The target is an N-acetyltransferase from Eubacteriales, or possibly one domain of it. The site spans a glycine-rich loop leading into a helix, a neighbouring helix, and a stretch near the C-terminus.

Target sequence: MILKDDKVLLRAIEEEDAQILMDLINDPEVENAVYGWSYPVSLSAQKKWIANLNNDSTVRYAIEFEKRMVGVAIISSIDMKNRTANMNIKLLKSARGKGIATRVVNLLIQYCFEELNLHCLTANVIERNRGSRKLWEKLGFLQDGVLRDRIYKNGKYHNVIAYSLLKEECYERNW

The starting minibinder, 65 residues long: SREELYENFKKVAKEYGFTNEKYIESLFSAFLLYLEDAEDEDFDEDEIKDVFTEKELKVFKKAKQ

Folding the sequences together gives this model.
């Protein structure tokens, strides 16, 4: 299902997106739910990955702003028995400061709770990523805990903050 | 104290038209992170614009005083 508002469009990932996806993965400042690679990802590897995507427990969106792909949004670990999923968003640095992240997350929250009928959404953030923490907390996500030393980056280990949002909590806030 | 800070924040937020108390609680949690960032020389102003509306930022600046 394509998701959109007046400024952003969430659509299927296409082969032409491979360059932007490669740029996101190779950027050491972009948060990644996986470790990031110790070495660069080639364009051909990225195109092969796109060709082999499956949606078994994961929904992936290309984020468009002003008719250009600017990032990726992922709903992962979708568990229909327990009605839970994890959310992740990554934007190119050039797309920052335009309110895109907030718009994308609001679209995903609505989709997850209303169309997928999920109960709980989770998001994991490197502790020092204060921008992402402010985003999740403003949107009503509560801290479930601190996952110690989950991310090795720039020569040291970092904690991860585990956030969650329940469906009924979202409706109580009325944004 | 945190409780005193929250009560002042809630008062300011209501002055700016926020009425939902659960939303104000969530906004307060983000405000505490904003206060930590105000002390950091590496603070990225574009990051704030991705998260908060202009009205919310006015609340933050008023409540910080």

All structures and binding outcomes here were computed, not measured.

## Round 1: L33N/D50H

L33N/D50H made a far poorer predicted binder, with no reliable placement on the target. Binder Leu33, in helix 2, had rested against target Arg133, Lys134 and Glu137, while Asp50, in helix 3, had hydrogen-bonded to the target backbone at Gly97 and Lys98. Losing either the greasy contact or the hydrogen bonding could be responsible.

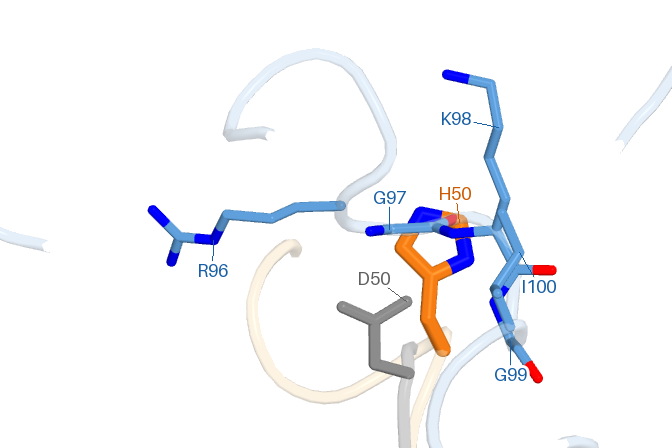
D50H laid onto the earlier pose near target Arg96 to Ile100, with the old side chain gray, the new one orange and target residues blue. In every panel, a dashed line is a polar contact in that particular model; some don't hold up in repeat predictions, and the text doesn't count them.

## Round 2: Y23V/D50H

With Y23V/D50H, the modelled interaction again got much weaker. Binder Tyr23 had leaned on target Trp175, but the variant found no convincing pose. The shared D50H was a suspect, though it was never tested alone.

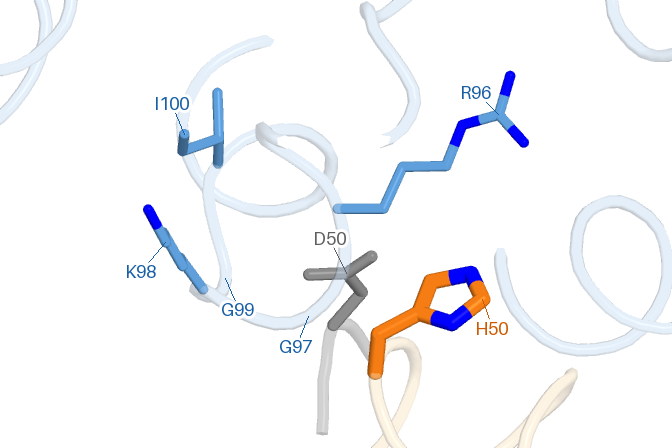
D50H beside target Arg96 to Ile100.

## Round 3: Y23F

Y23F was predicted to improve binding and became the current lead. Without its hydroxyl, this helix 2 ring left target Trp175 and only grazed Lys138, while binder Asp46 gained a backbone hydrogen bond to target Gly97. The benefit may have come from how the whole binder settled.

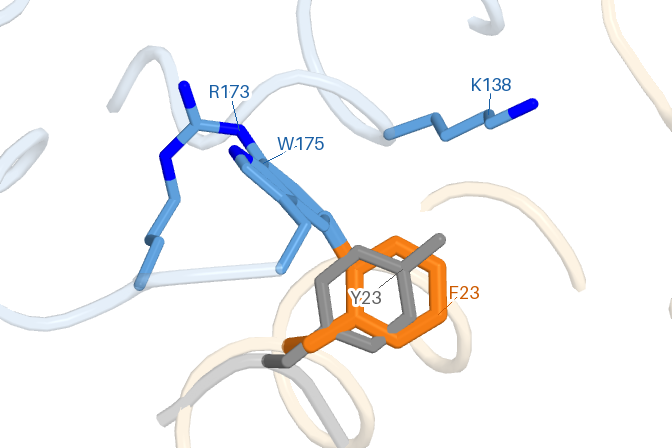
Y23F with target Lys138, Arg173 and Trp175.

## Round 4: E56V

E56V was expected to hurt badly. Binder Glu56, in helix 4, had formed a salt bridge with target Lys138, which valine cannot do. No dependable pose remained, suggesting that this charge pair helps hold the binder in place.

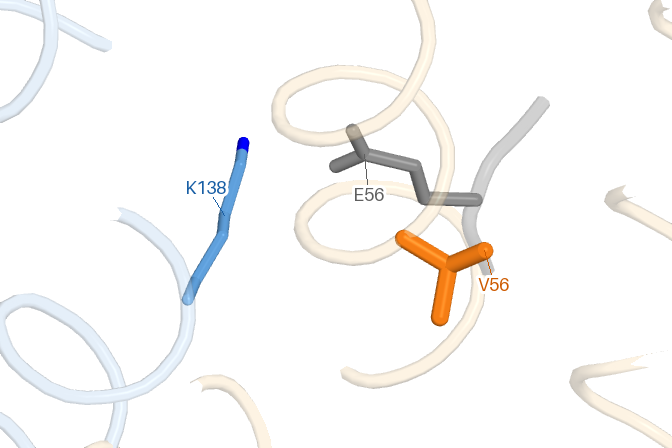
E56V laid onto the earlier pose beside target Lys138.

## Round 5: D46G/K49Y

D46G/K49Y greatly impaired predicted binding. Both helix 3 residues had sat against target Gly97. Glycine lost that contact, tyrosine merely brushed the loop, and binder Asp50 lost its hydrogen bond to target Lys98. A floppier helix or a bulky ring may have loosened the fit.

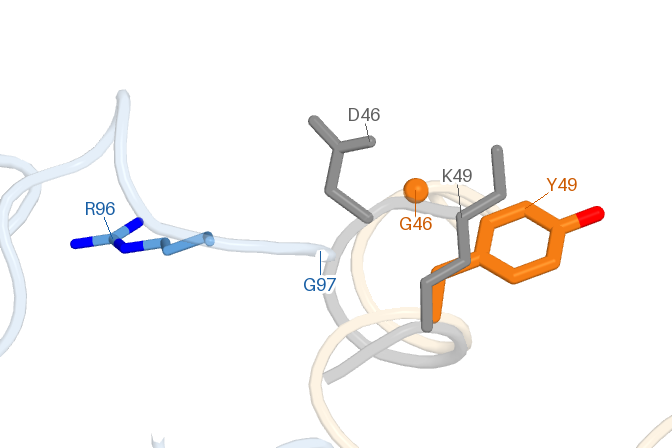
D46G/K49Y near target Arg96 and Gly97.

## Round 6: N20K/F23V/S29H

N20K/F23V/S29H gave a much poorer predicted binder that could not be placed with confidence. Binder Asn20, in a loop, had hydrogen-bonded to the backbone of target Glu172 and touched Arg173, which might repel a lysine. The binder also lost its Phe23 ring and the small Ser29 against target Glu137, so the cause was unclear.

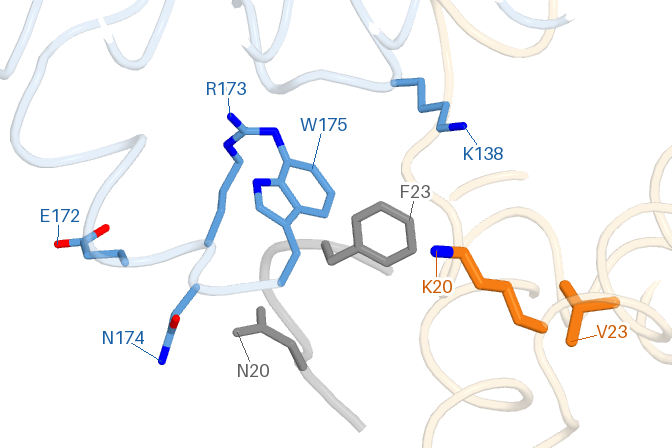
N20K/F23V laid onto the earlier pose near target Lys138 and Glu172 to Trp175.

## Round 7: D37Q/D46S

The modelled interaction got weaker with D37Q/D46S. Binder Asp37 had made salt bridges with target Arg130 and Lys134. Neutral glutamine still touched the first and hydrogen-bonded to the second, probably a poor trade for charge pairing. Binder Ser46 also lacked the earlier backbone bond to target Gly97.

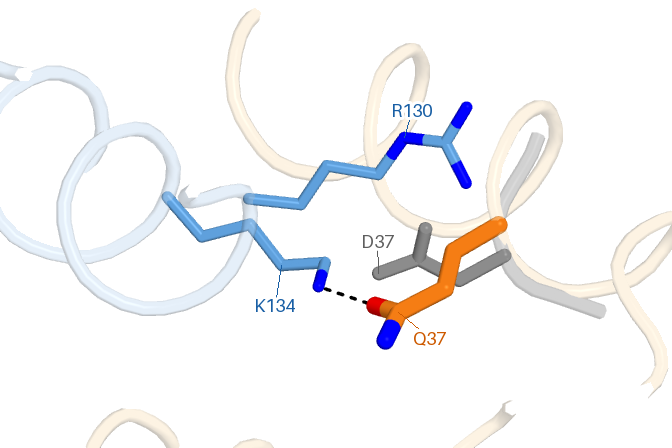
D37Q with target Arg130 and Lys134.

## Round 8: L33I/A38V/E41G

L33I/A38V/E41G produced a better predicted binder, and all three mutations joined Y23F in the current lead. Binder Ile33 kept leucine's contacts and also reached target Arg130, which gained a salt bridge from binder Asp42. Positions 38 and 41 made no lasting target contact before or after, though glycine may have helped the loop turn Asp42 toward its partner.

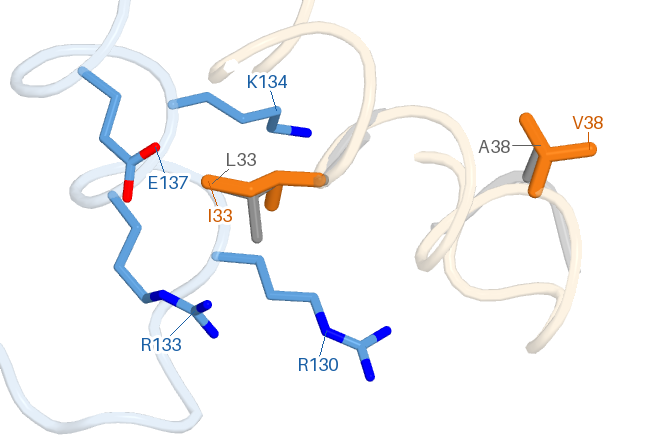
L33I/A38V with target Arg130, Arg133, Lys134 and Glu137.

## Round 9: T53N

T53N left predicted binding essentially unchanged and was not kept. Binder Thr53, in a loop, had only skimmed target Lys138, so there was probably little to lose when asparagine made no steady contact. Binder Asp50 also dropped a hydrogen bond to target Gly99 without evident cost.

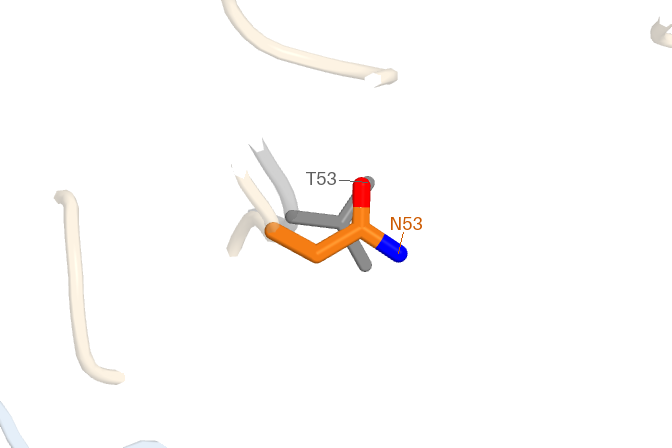
T53N, with no target residue close enough to draw.

## Round 10: S26Q/K49H

S26Q/K49H was predicted to impair binding severely. Binder Gln26 traded serine's hydrogen bond to target Arg173 for one to the Lys138 backbone, and binder His49 stayed on target Gly97 while adding a backbone bond to Gly99. However, binder Asn20 lost hold of target Glu172 and Arg173, and binder Asp46 stopped resting on Gly97. Those losses may have outweighed the new bonds.

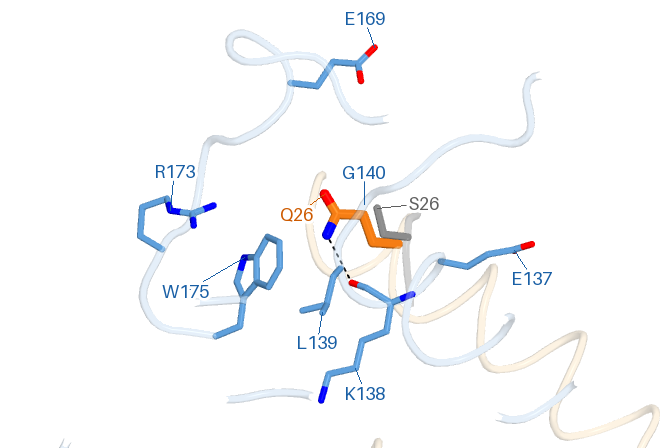
S26Q near target Lys138, Gly140 and Arg173.

## Round 11: S29R/A30Q

After S29R/A30Q, the modelled interaction was far weaker, with no trustworthy pose. Binder Ser29 had nestled against target Glu137, and binder Ala30 against target Lys134 and Lys138. Long side chains probably crowd this close meeting of helices, even though arginine could in principle pair with the glutamate.

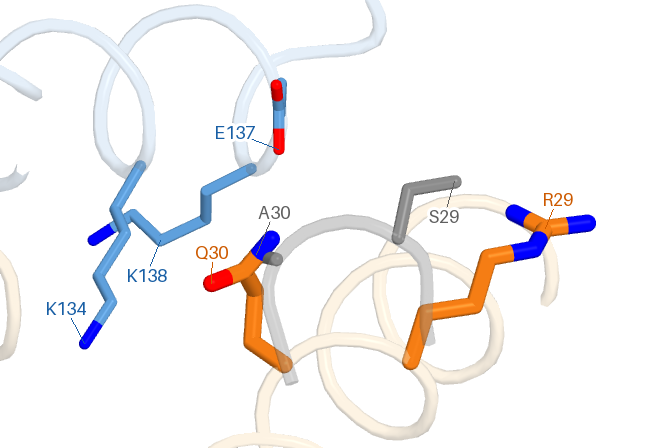
S29R/A30Q with target Lys134, Glu137 and Lys138.

## Round 12: I33L/G41E

I33L/G41E, which restored two starting residues, was expected to hurt. Leucine no longer reached target Arg130, and binder Asp42 and Glu47 lost their salt bridges to target Arg130 and Lys134, respectively. Since Val38 remained, the advantage seemed to depend on Ile33, Gly41 or both.

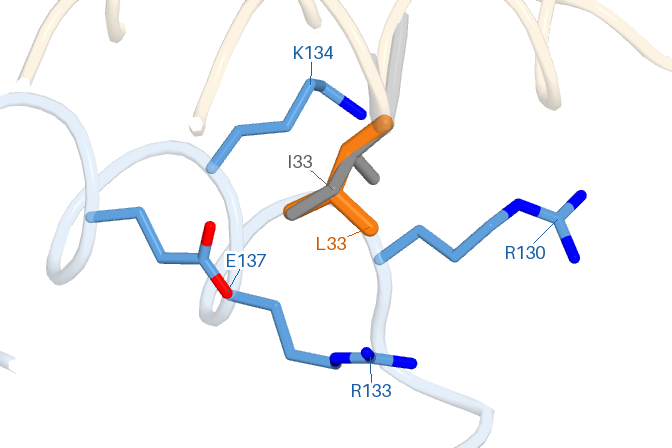
I33L with target Arg130, Arg133, Lys134 and Glu137.

## Round 13: N20R/E36R/F52Y

N20R/E36R/F52Y was a far poorer predicted binder, its position left uncertain. Binder Glu36 had paired with target Arg130 and binder Asn20 had touched target Arg173, so both new arginines risked repulsion. Tyrosine also added a hydroxyl where binder Phe52 had lain against target Lys134 and Lys138.

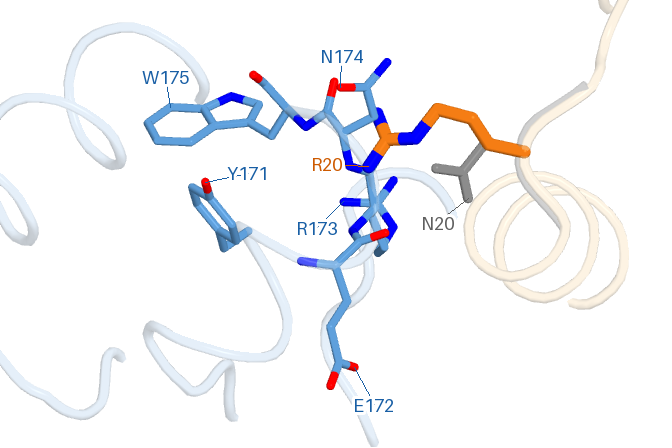
N20R laid onto the earlier pose near target Tyr171 to Trp175.

## Round 14: I48D/K64Q

The modelled interaction got stronger with I48D/K64Q, and both mutations entered the current lead. In helix 3, binder Ile48 had hardly reached target Lys134, whereas aspartate formed a salt bridge with it. Binder Glu36 and Val51 also gained packing against target Arg130 and Lys138, respectively. Position 64 stayed out of steady contact, making Asp48 the likelier contributor, though it was not tested alone.

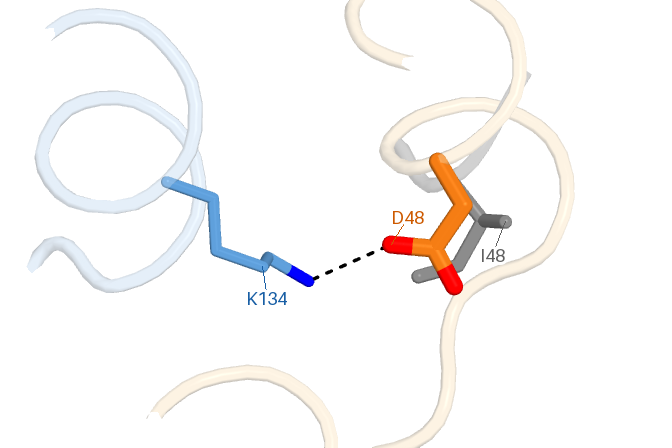
I48D beside target Lys134.

## Round 15: I33H/D40Y/F52A

I33H/D40Y/F52A sharply impaired predicted binding and left no credible pose. It put a polar ring where binder Ile33 had met the target helix, removed the charge pairing binder Asp40 with target Arg130, and cut away the Phe52 ring that had covered target Lys134 and Lys138. Any of these could have mattered.

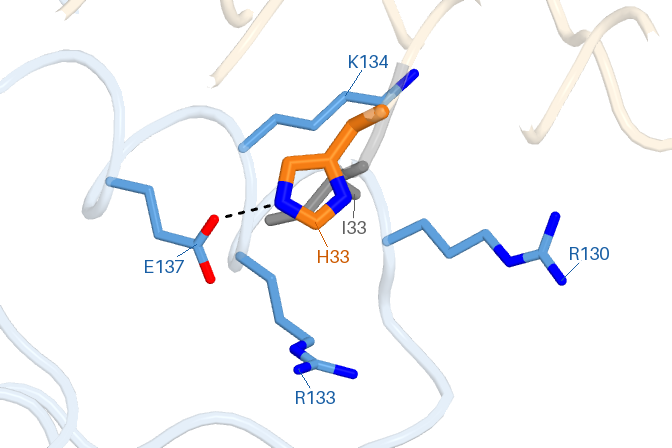
I33H with target Arg130, Arg133, Lys134 and Glu137.

## Round 16: N20H/D50L/F52E

N20H/D50L/F52E was expected to hurt greatly, and no clear placement emerged. Binder Asp50 had hydrogen-bonded to the backbone of target Gly97, Lys98 and Gly99, which a leucine side chain cannot do. The variant also replaced binder Asn20, bonded to target Glu172, and Phe52. Offering an acid to the target lysines beside position 52 did not rescue the combination.

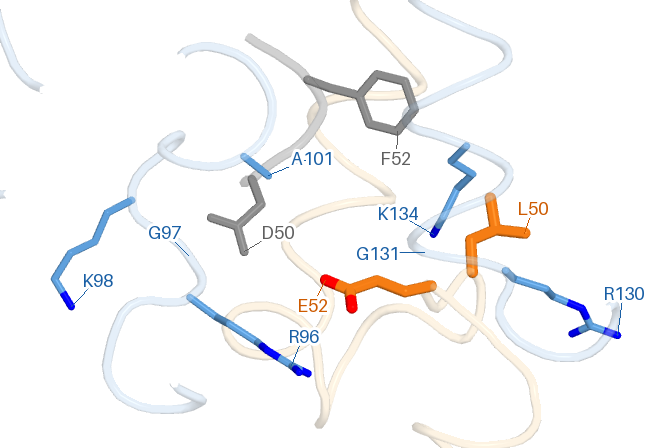
D50L/F52E laid onto the earlier pose near target Gly97, Lys98, Arg130 and Lys134.

## Round 17: S26Q/L27Q

S26Q/L27Q made a much poorer predicted binder. Binder residue 26 shifted from target Lys138 to Gly140, while residue 27 went from grazing Lys138 to hydrogen-bonding with its backbone. Binder Lys22 and Ala30 lost packing, and Asn20 again lost its bond to target Glu172, hinting that glutamine at 26 displaces this end of the binder.

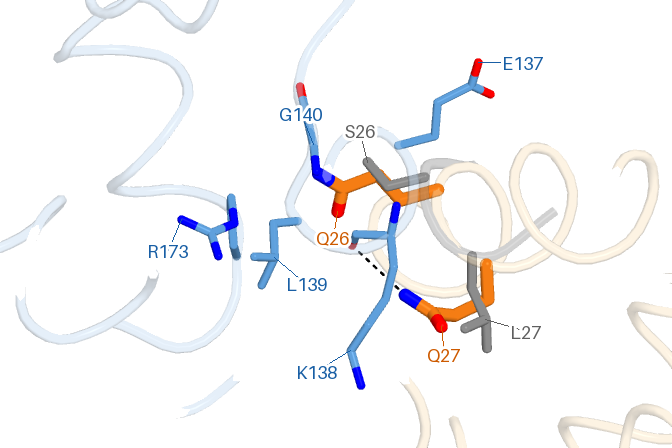
S26Q/L27Q near target Glu137 to Gly140 and Arg173.

## What this target wants

The best design came from round 14. Carrying Y23F/L33I/A38V/E41G/I48D/K64Q, it was a far better predicted binder than the start.

Final sequence: SREELYENFKKVAKEYGFTNEKFIESLFSAFLIYLEDVEDGDFDEDEDKDVFTEKELKVFKKAQQ

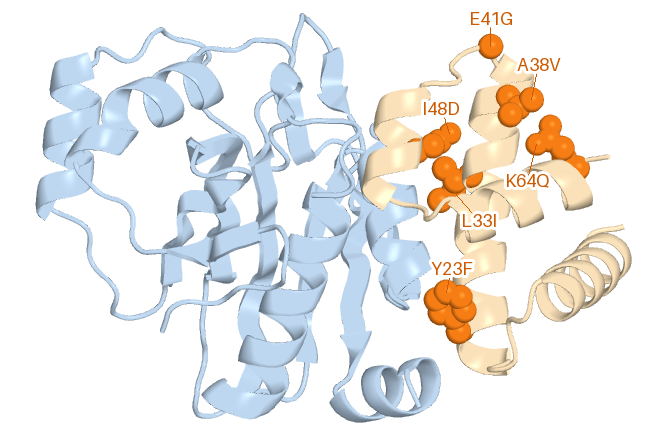
The final complex, with the target pale blue, the binder pale orange and the mutated side chains as orange spheres.

The predictions favor acidic side chains around the target's basic helix: binder Glu36, Asp37, Asp40 and Asp42 for target Arg130; binder Asp37, Glu47 and Asp48 for target Lys134; and binder Glu56 for target Lys138. They also favor binder Asp50 at the glycine-rich loop, where backbone NH groups suit a carboxylate, with Asp46 and Lys49 alongside.

Amid these charges, the preferred binder lays hydrophobic Ile33, Val51 and Phe52 against the target helix and keeps small residues at 26, 29 and 30. It has asparagine at 20 to reach the target's Glu172 backbone, and phenylalanine rather than tyrosine at 23.

The predictions argue against removing or reversing the interface acids, making the hydrophobic contacts polar, or enlarging the small residues of helix 2. Because most mutations came in groups, the clearest evidence for individual binder residues is for Phe23 and Glu56.